Student: The target is TusC, a sulfurtransferase complex subunit from unclassified Enterobacteriaceae, and the site is a mostly helical surface with adjoining loops.

Target sequence: MNKIAFIFSQAPYGNNSGQEGLDTIISISSFHEDIALFFIGDGIFQIIAKQKPEKILFPNYSISFSILNICNINDYFICSDSLKRLGLKNFDKKKYWTVPIKIIDSLFWKKKLNNYDKILHF

Starting nanobody: QVQLQESGGGLVQAGGSLRLSCAASGTTDLIVYMGWYRQAPGKERELVAGILYHGKTAYADSVKSRFTISRDNAKNTVYLQMNSLKPEDTAVYYCAAILRRDYNYAYWGQGTQVTVSS

Backbone model:
Amino acid sequence: MNKIAFIFSQAPYGNNSGQEGLDTIISISSFHEDIALFFIGDGIFQIIAKQKPEKILFPNYSISFSILNICNINDYFICSDSLKRLGLKNFDKKKYWTVPIKIIDSLFWKKKLNNYDKILHF
Amino acid sequence: QVQLQESGGGLVQAGGSLRLSCAASGTTDLIVYMGWYRQAPGKERELVAGILYHGKTAYADSVKSRFTISRDNAKNTVYLQMNSLKPEDTAVYYCAAILRRDYNYAYWGQGTQVTVSS
């Protein structure tokens, strides 16, 4: 089984990287790939839970990522150093995220990525 | 302007069946995801079932084996076949759609009432 890592490093505003990543994930999910998502830097903003009404134009990438359960994606990793740098070190509870995240530090990050056959950056 | 129209709700006795339909109009963009959600009085809106444009599905545990989601891509329509209905299935059922062009926005229907009497 091919294991594919998707790395998100850009925020959902000012570019289409989050949408392009989701489009690619959804397209390949029909082939039953083993997929994991990795969030680093500003990419962490792709999965932060929002409290806004649903009428905001860029309101909630989190809803789009929530359909990833249909794609059978169970592994969502966040870089701990990125959380600290962004002032989000206290965001360790499930209520802050739209997906079931796992926080890993930068020393373990590289080792974790080495378990994947392909790495796609967004 | 994208519009979602639900139909098929109503009153049914426990053990009965209903089929919900939701037709999307007002777009030529690919509708990547369509799903059914429900909200009972005093509760949060919850996922019932979802389906991607290529046919992959997911269901809430409470409705597995009793409910079946399907879609007709040519008609931009999603269906929910609800069998073996129980009083706890009573809720307003909402259709939702997400288009490929804008994954950060979900369109919602106005809802259809399903009432299951004992």

Tutor: Every structure and binding effect we discuss is computed rather than measured. Numbering runs sequentially along each chain, without an antibody scheme. Mutations are always in the nanobody, and each mutant is compared with the incumbent, the best design so far.

Student: Is Leu52Gln with Asn104Phe and Tyr105Trp neutral for binding?

Tutor: No, it's predicted to be very detrimental. Leu52 in CDR2 originally rests against target Ile67 and Ile70, while the two CDR3 residues only graze the surface. Polar glutamine may suit those isoleucines poorly, but the mutant has no reliable pose to inspect.

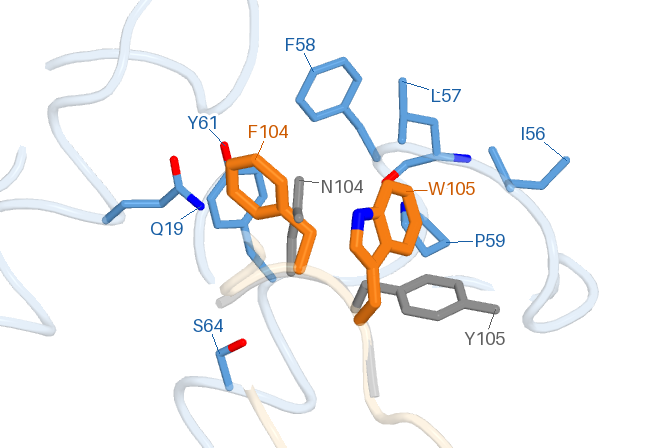
Asn104Phe and Tyr105Trp are overlaid on the earlier pose near target Phe58, Tyr61 and Ser64, with old side chains gray, new ones orange and target residues blue. Each close-up shows one of several predicted models, with close polar atoms joined by dashes; a bond that most other predictions lack is treated as absent in the text.

Student: I'm worried Ala106Trp might wreck binding. Should I be?

Tutor: No, predicted binding improves, and this becomes the incumbent. In CDR3, alanine touches target Ile63, whereas tryptophan reaches Ile67. The large ring probably covers more hydrophobic surface, outweighing binder Lys56's lost contact with target Ile70.

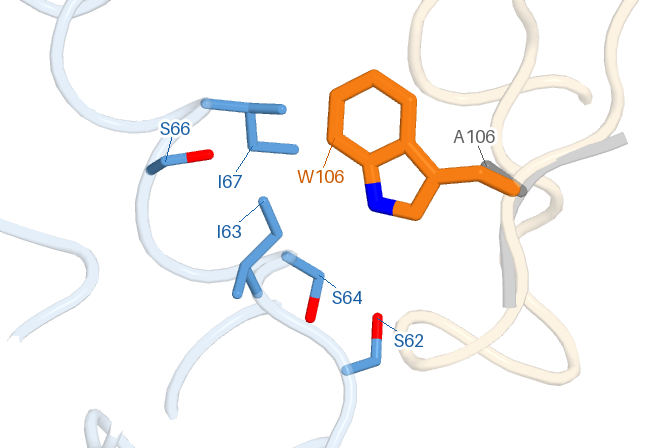
Ala106Trp is shown with target Ile63, Ser64 and Ile67.

Student: Does combining Tyr33Glu, His54Phe and Thr57Ser gain or lose affinity?

Tutor: It gains predicted affinity, so all three carry forward. Glu33 in CDR1 keeps contact with target Ile67 and Ile70, adding hydrogen bonds to Ser66 and the Ile67 backbone. Phe54 in CDR2 gives up histidine's hydrogen bonds and lies against target Ser29 and Ser30. Position 57 stays peripheral. No single mutation can take the credit.

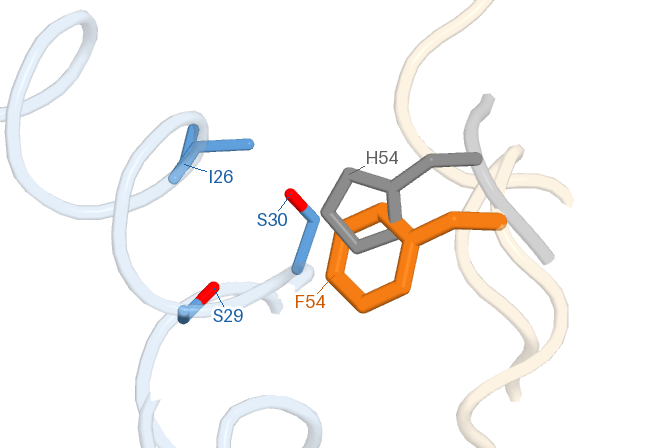
His54Phe is shown with target Ile26, Ser29 and Ser30.

Student: Are Glu33Tyr, Phe54Asn and Ser57Thr together neutral?

Tutor: No, modelled binding is far worse. Tyr33 lacks glutamate's hydrogen bonds, while Asn54 replaces the ring's packing with bonds to target Ser29 and the Ile26 backbone. Since positions 33 and 57 merely revert, asparagine looks a poor substitute despite those bonds.

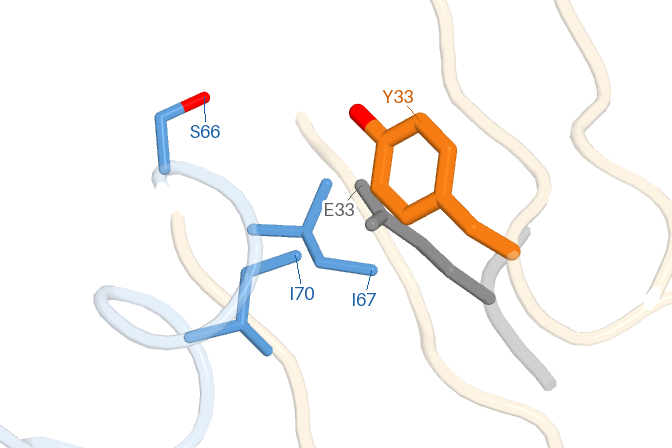
Glu33Tyr appears beside target Ser66, Ile67 and Ile70.

Student: Should I worry about Leu52Trp, Phe54Tyr and Ile98Phe?

Tutor: Yes, binding is predicted to worsen greatly, with no dependable pose. All three enlarge residues already touching the target: Leu52 at its Ile70, Phe54 at its serine pair, and CDR3's Ile98 at its Ile63 and Ile67. Crowding is a plausible cause.

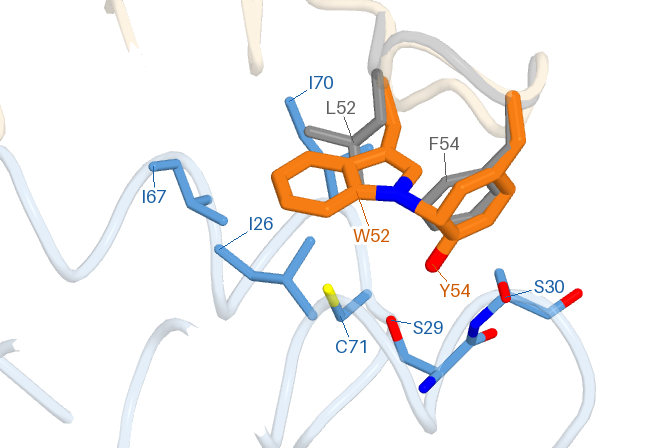
Leu52Trp and Phe54Tyr are overlaid on the earlier pose near target Ser29, Ser30 and Ile70.

Student: Explain whether Glu33Tyr, Arg101Ser and Trp106Ala gain or lose affinity.

Tutor: They lose predicted affinity. Tyr33 packs broadly, and Ser101 and Ala106 make backbone hydrogen bonds to target Gln19 and Asn60, respectively. But tryptophan's bulk against target Ile63 and Ser66 is gone, a likely cost given its earlier benefit alone.

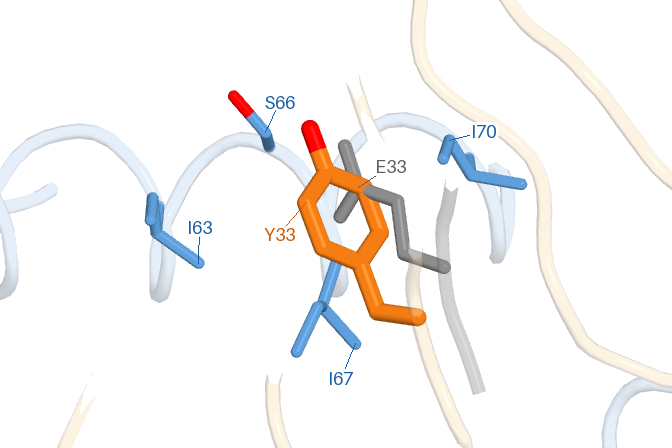
Glu33Tyr is shown with target Ile63, Ser66, Ile67 and Ile70.

Student: Is Glu33Tyr with Ile98Leu and Arg101Gly a neutral change?

Tutor: No, it's predicted to be beneficial, making a new incumbent. Tyr33 meets target Ile67 and Ile70, Leu98 keeps the Ile67 contact, and Gly101 only skims the surface. Binder Tyr103 gains backbone hydrogen bonds to target Gln19 and Ser64, perhaps because glycine lets CDR3 settle differently. Glu33's hydrogen bonds appear dispensable.

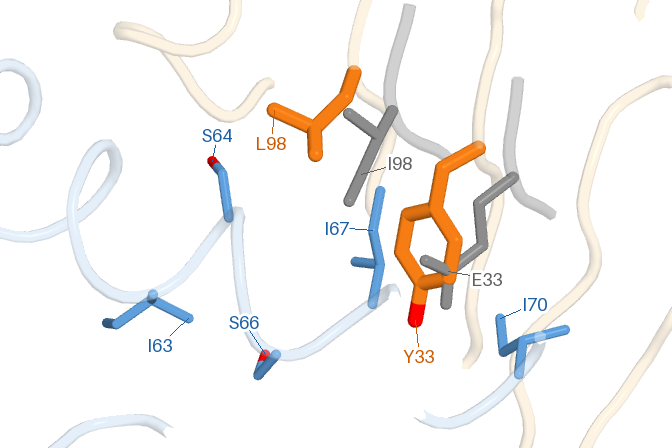
Glu33Tyr and Ile98Leu appear beside target Ile63, Ile67 and Ile70.

Student: Could Phe54Asn, Ser57Tyr and Tyr103Leu wreck binding?

Tutor: Yes, computed binding falls sharply. Tyr103 spans target Gln19, Leu22, Asp23, Ile26 and Tyr61 and hydrogen-bonds to Asp23. Leucine retains only Leu22 packing and the backbone bond to target Ser64. Asn54 also loses its hold on target Ser30, while Tyr57 adds little contact.

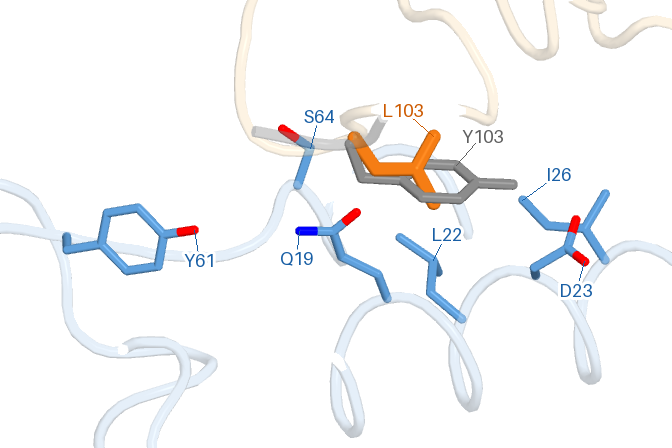
Tyr103Leu is shown with target Gln19, Leu22, Asp23 and Ile26.

Student: Does affinity rise or fall with Leu30Pro, Asn104Glu and Tyr105Lys?

Tutor: It's predicted to rise, and all three are kept. Asn104 touches target Tyr61, and the longer glutamate reaches Asn60 too. Binder positions 30, in CDR1, and 105 make no consistent contact before or after, so contacts can't explain any contribution from them.

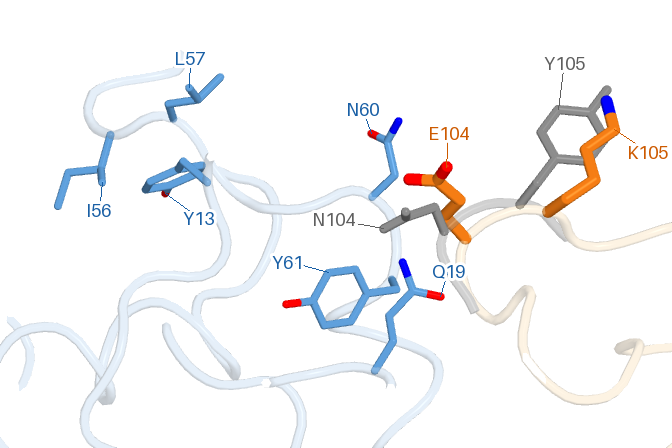
Asn104Glu and Tyr105Lys appear with target Leu57, Asn60 and Tyr61.

Student: Are Gly50Gln, Tyr53Phe and Tyr103Pro neutral as a set?

Tutor: No, they're predicted to be highly detrimental, leaving no credible pose. Gly50 and Tyr53 in CDR2 hardly meet the target, but Tyr103 is deeply engaged. Proline removes its aromatic ring and backbone NH, and may distort the loop.

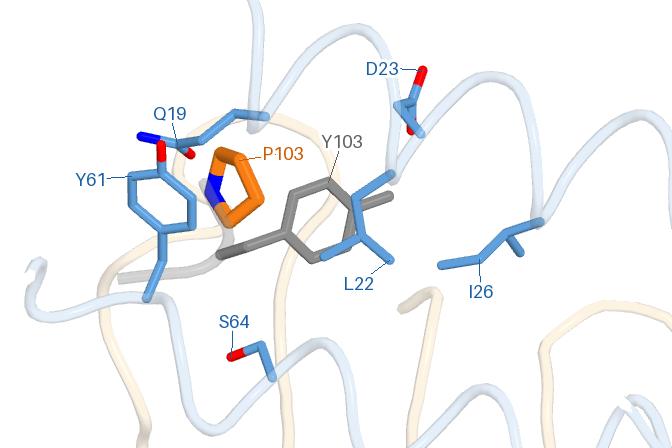
Tyr103Pro is overlaid on the earlier pose near target Gln19, Asp23 and Ser64.

Student: Should Leu52Val, Asp102Ile and Tyr103Thr concern me?

Tutor: Yes, expected binding is much weaker, and the placement is uncertain. Asp102 only brushes target Gln19. Valine may fall short of target Ile70, and threonine probably cannot fill tyrosine's space, despite also carrying a hydroxyl.

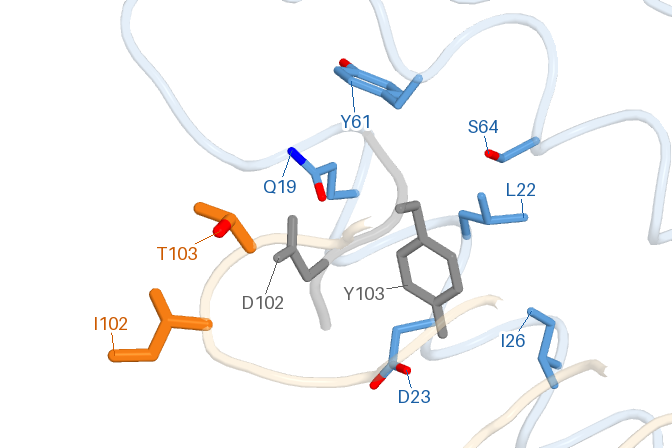
Tyr103Thr and Asp102Ile are overlaid on the earlier pose near target Gln19, Leu22 and Asp23.

Student: Do Phe54Leu, Arg100Ile and Tyr103Leu gain or lose against the incumbent?

Tutor: They lose heavily in predicted affinity, with no trustworthy pose. In the incumbent, CDR3's Arg100 forms a salt bridge with target Asp23 and a hydrogen bond with Ser27. Hydrocarbon side chains at 100 and 103 would deprive that aspartate of two polar partners.

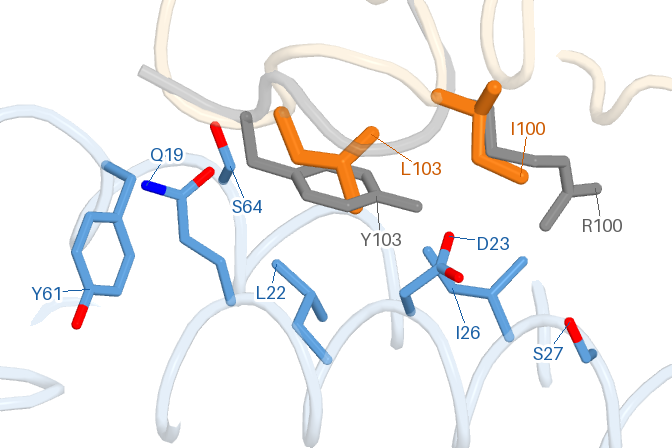
Tyr103Leu and Arg100Ile are overlaid on the earlier pose near target Asp23, Ile26 and Ser27.

Student: Is Phe54Pro with Arg100Gln and Glu104Asn neutral?

Tutor: No, it's very detrimental in the predictions. Pro54 loses target Ser29 and Ser30, uncharged Gln100 cannot keep the salt bridge, and Asn104 holds target Tyr61 but not Asn60. Keeping Tyr103 is apparently not enough.

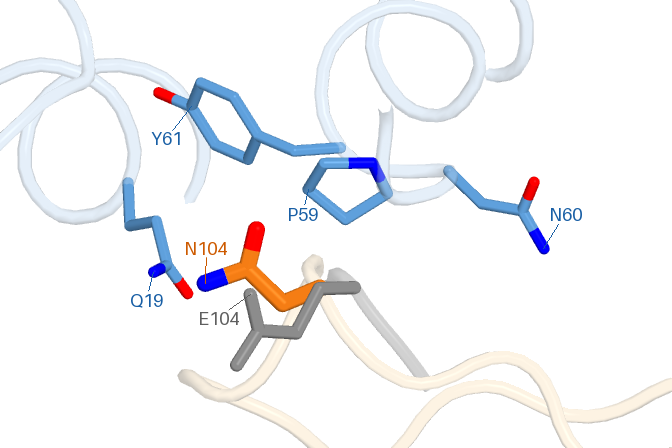
Glu104Asn is shown with target Asn60 and Tyr61.

Student: I'm worried about Tyr33Phe, Lys56Asp and Glu104Phe. Should I be?

Tutor: Yes, predicted binding drops steeply, and no convincing pose emerges. Tyr33 and CDR2's Lys56 both lean on target Ile70 beforehand, and Glu104 on target Asn60 and Tyr61. Aspartate lacks lysine's long hydrocarbon stem, which might matter, but the three effects can't be separated.

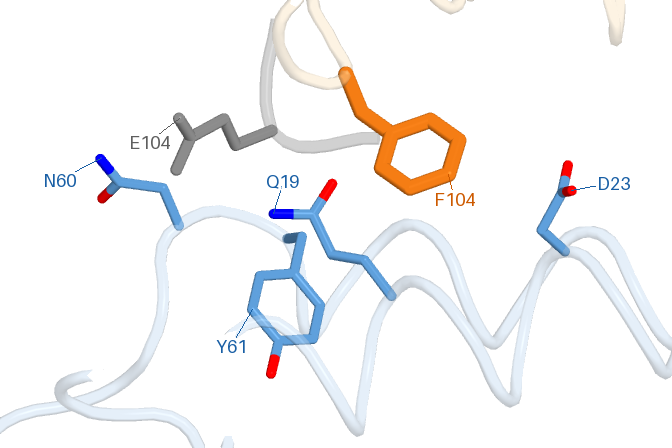
Glu104Phe is overlaid on the earlier pose near target Asn60 and Tyr61.

Student: Explain which way affinity goes with Phe54Tyr, Glu104Thr and Trp106Glu.

Tutor: Modelled affinity falls a long way. Tyr54 adds hydrogen bonds to target Ser29 and the Ile26 backbone, but Thr104 disengages. Trp106 covers target Ile63, Ser64 and Ile67 and hydrogen-bonds to Ser64, whereas glutamate touches only Ile63, where its charge is probably unwelcome.

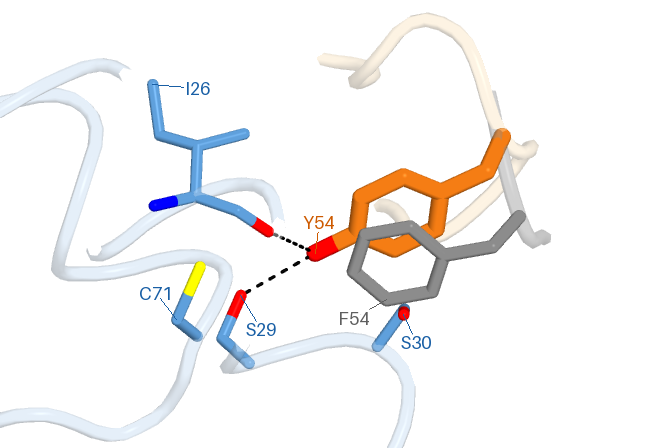
Phe54Tyr appears beside target Ile26, Ser29 and Ser30.

Student: Do Arg100Thr, Gly101Arg and Trp106Glu leave binding unchanged?

Tutor: No, it's predicted to be far weaker, and the pose shifts. Thr100 loses target Asp23 and Ser27, Arg101 merely grazes target Gln19, and Glu106 again reaches only target Ile63. Binder Tyr103 also loses both backbone hydrogen bonds, suggesting that these CDR3 contacts support one another.

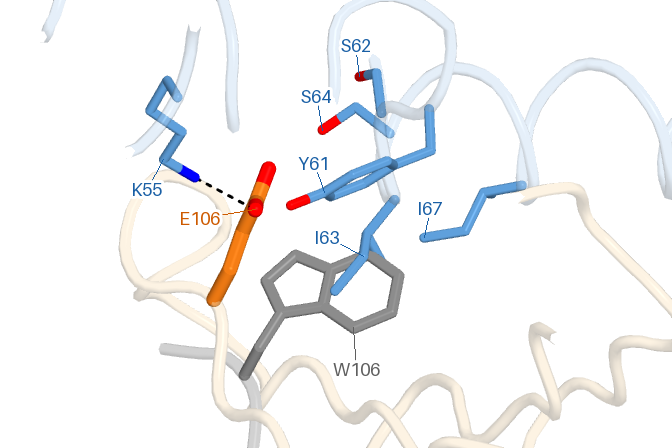
Trp106Glu is shown with target Ile63, Ser64 and Ile67.

Student: Might Leu52Phe, Asp102Leu and Glu104Ser spoil binding?

Tutor: Yes, computed binding is much worse, without a settled pose. Phenylalanine may fit poorly where leucine meets target Ile70, and serine may be too short for target Asn60 and Tyr61. Asp102 has little contact to lose, though it could shape the loop.

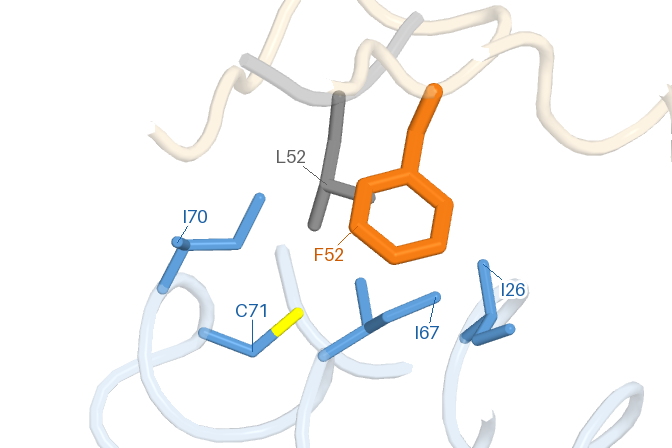
Leu52Phe is overlaid on the earlier pose near target Ile67 and Ile70.

Student: Does Tyr53Arg gain or lose affinity?

Tutor: It loses predicted affinity. Tyrosine only skims target Ile26 and Ser27, and arginine finds no stable partner. Neighbouring Phe54 loses target Ser29 and Ser30, although binder Lys56 gains a bond to the Ser29 backbone. Tyr53 may therefore help position CDR2.

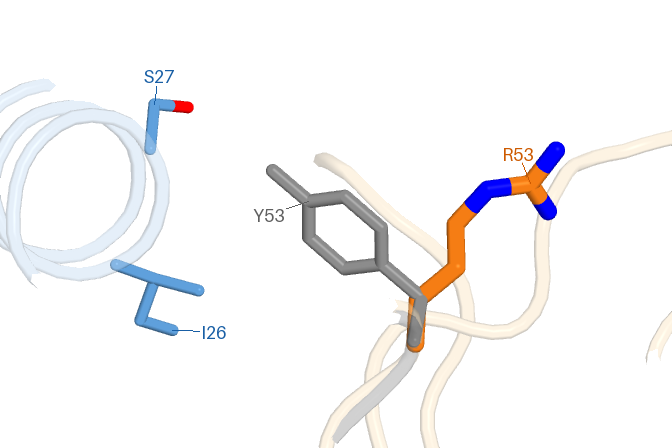
Tyr53Arg appears beside target Ile26 and Ser27.

Student: Which design is best overall?

Tutor: The incumbent carrying Leu30Pro, His54Phe, Thr57Ser, Ile98Leu, Arg101Gly, Asn104Glu, Tyr105Lys and Ala106Trp. It's predicted to bind far better than the start, with a confidently modelled interface.

Its sequence: QVQLQESGGGLVQAGGSLRLSCAASGTTDPIVYMGWYRQAPGKERELVAGILYFGKSAYADSVKSRFTISRDNAKNTVYLQMNSLKPEDTAVYYCAALLRGDYEKWYWGQGTQVTVSS

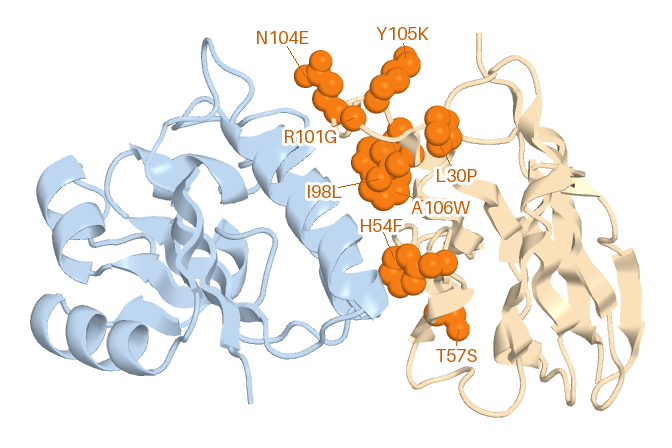
The final complex shows the target in pale blue and the binder in pale orange, with side chains that differ from the start as orange spheres.

Student: So what does this target want from a binder?

Tutor: The predictions favor hydrophobic cover for target Ile63, Ile67 and Ile70, supplied by binder Tyr33, Leu52, Ala58, Leu98, Trp106 and the stem of Lys56. Around target Asp23, they favor a positive Arg100 and Tyr103's combination of broad packing and hydrogen bonding. Phe54's ring covers the target's serine pair, and Glu104 reaches its Asn60 and Tyr61.

They disfavor mutants that shrink Tyr103 or Trp106, remove Arg100's charge, replace Leu52 or put arginine at 53, and extra hydrogen bonds at 54 are no guarantee of improvement. Only Ala106Trp and Tyr53Arg are tried alone, so the other preferences are inferred from combinations.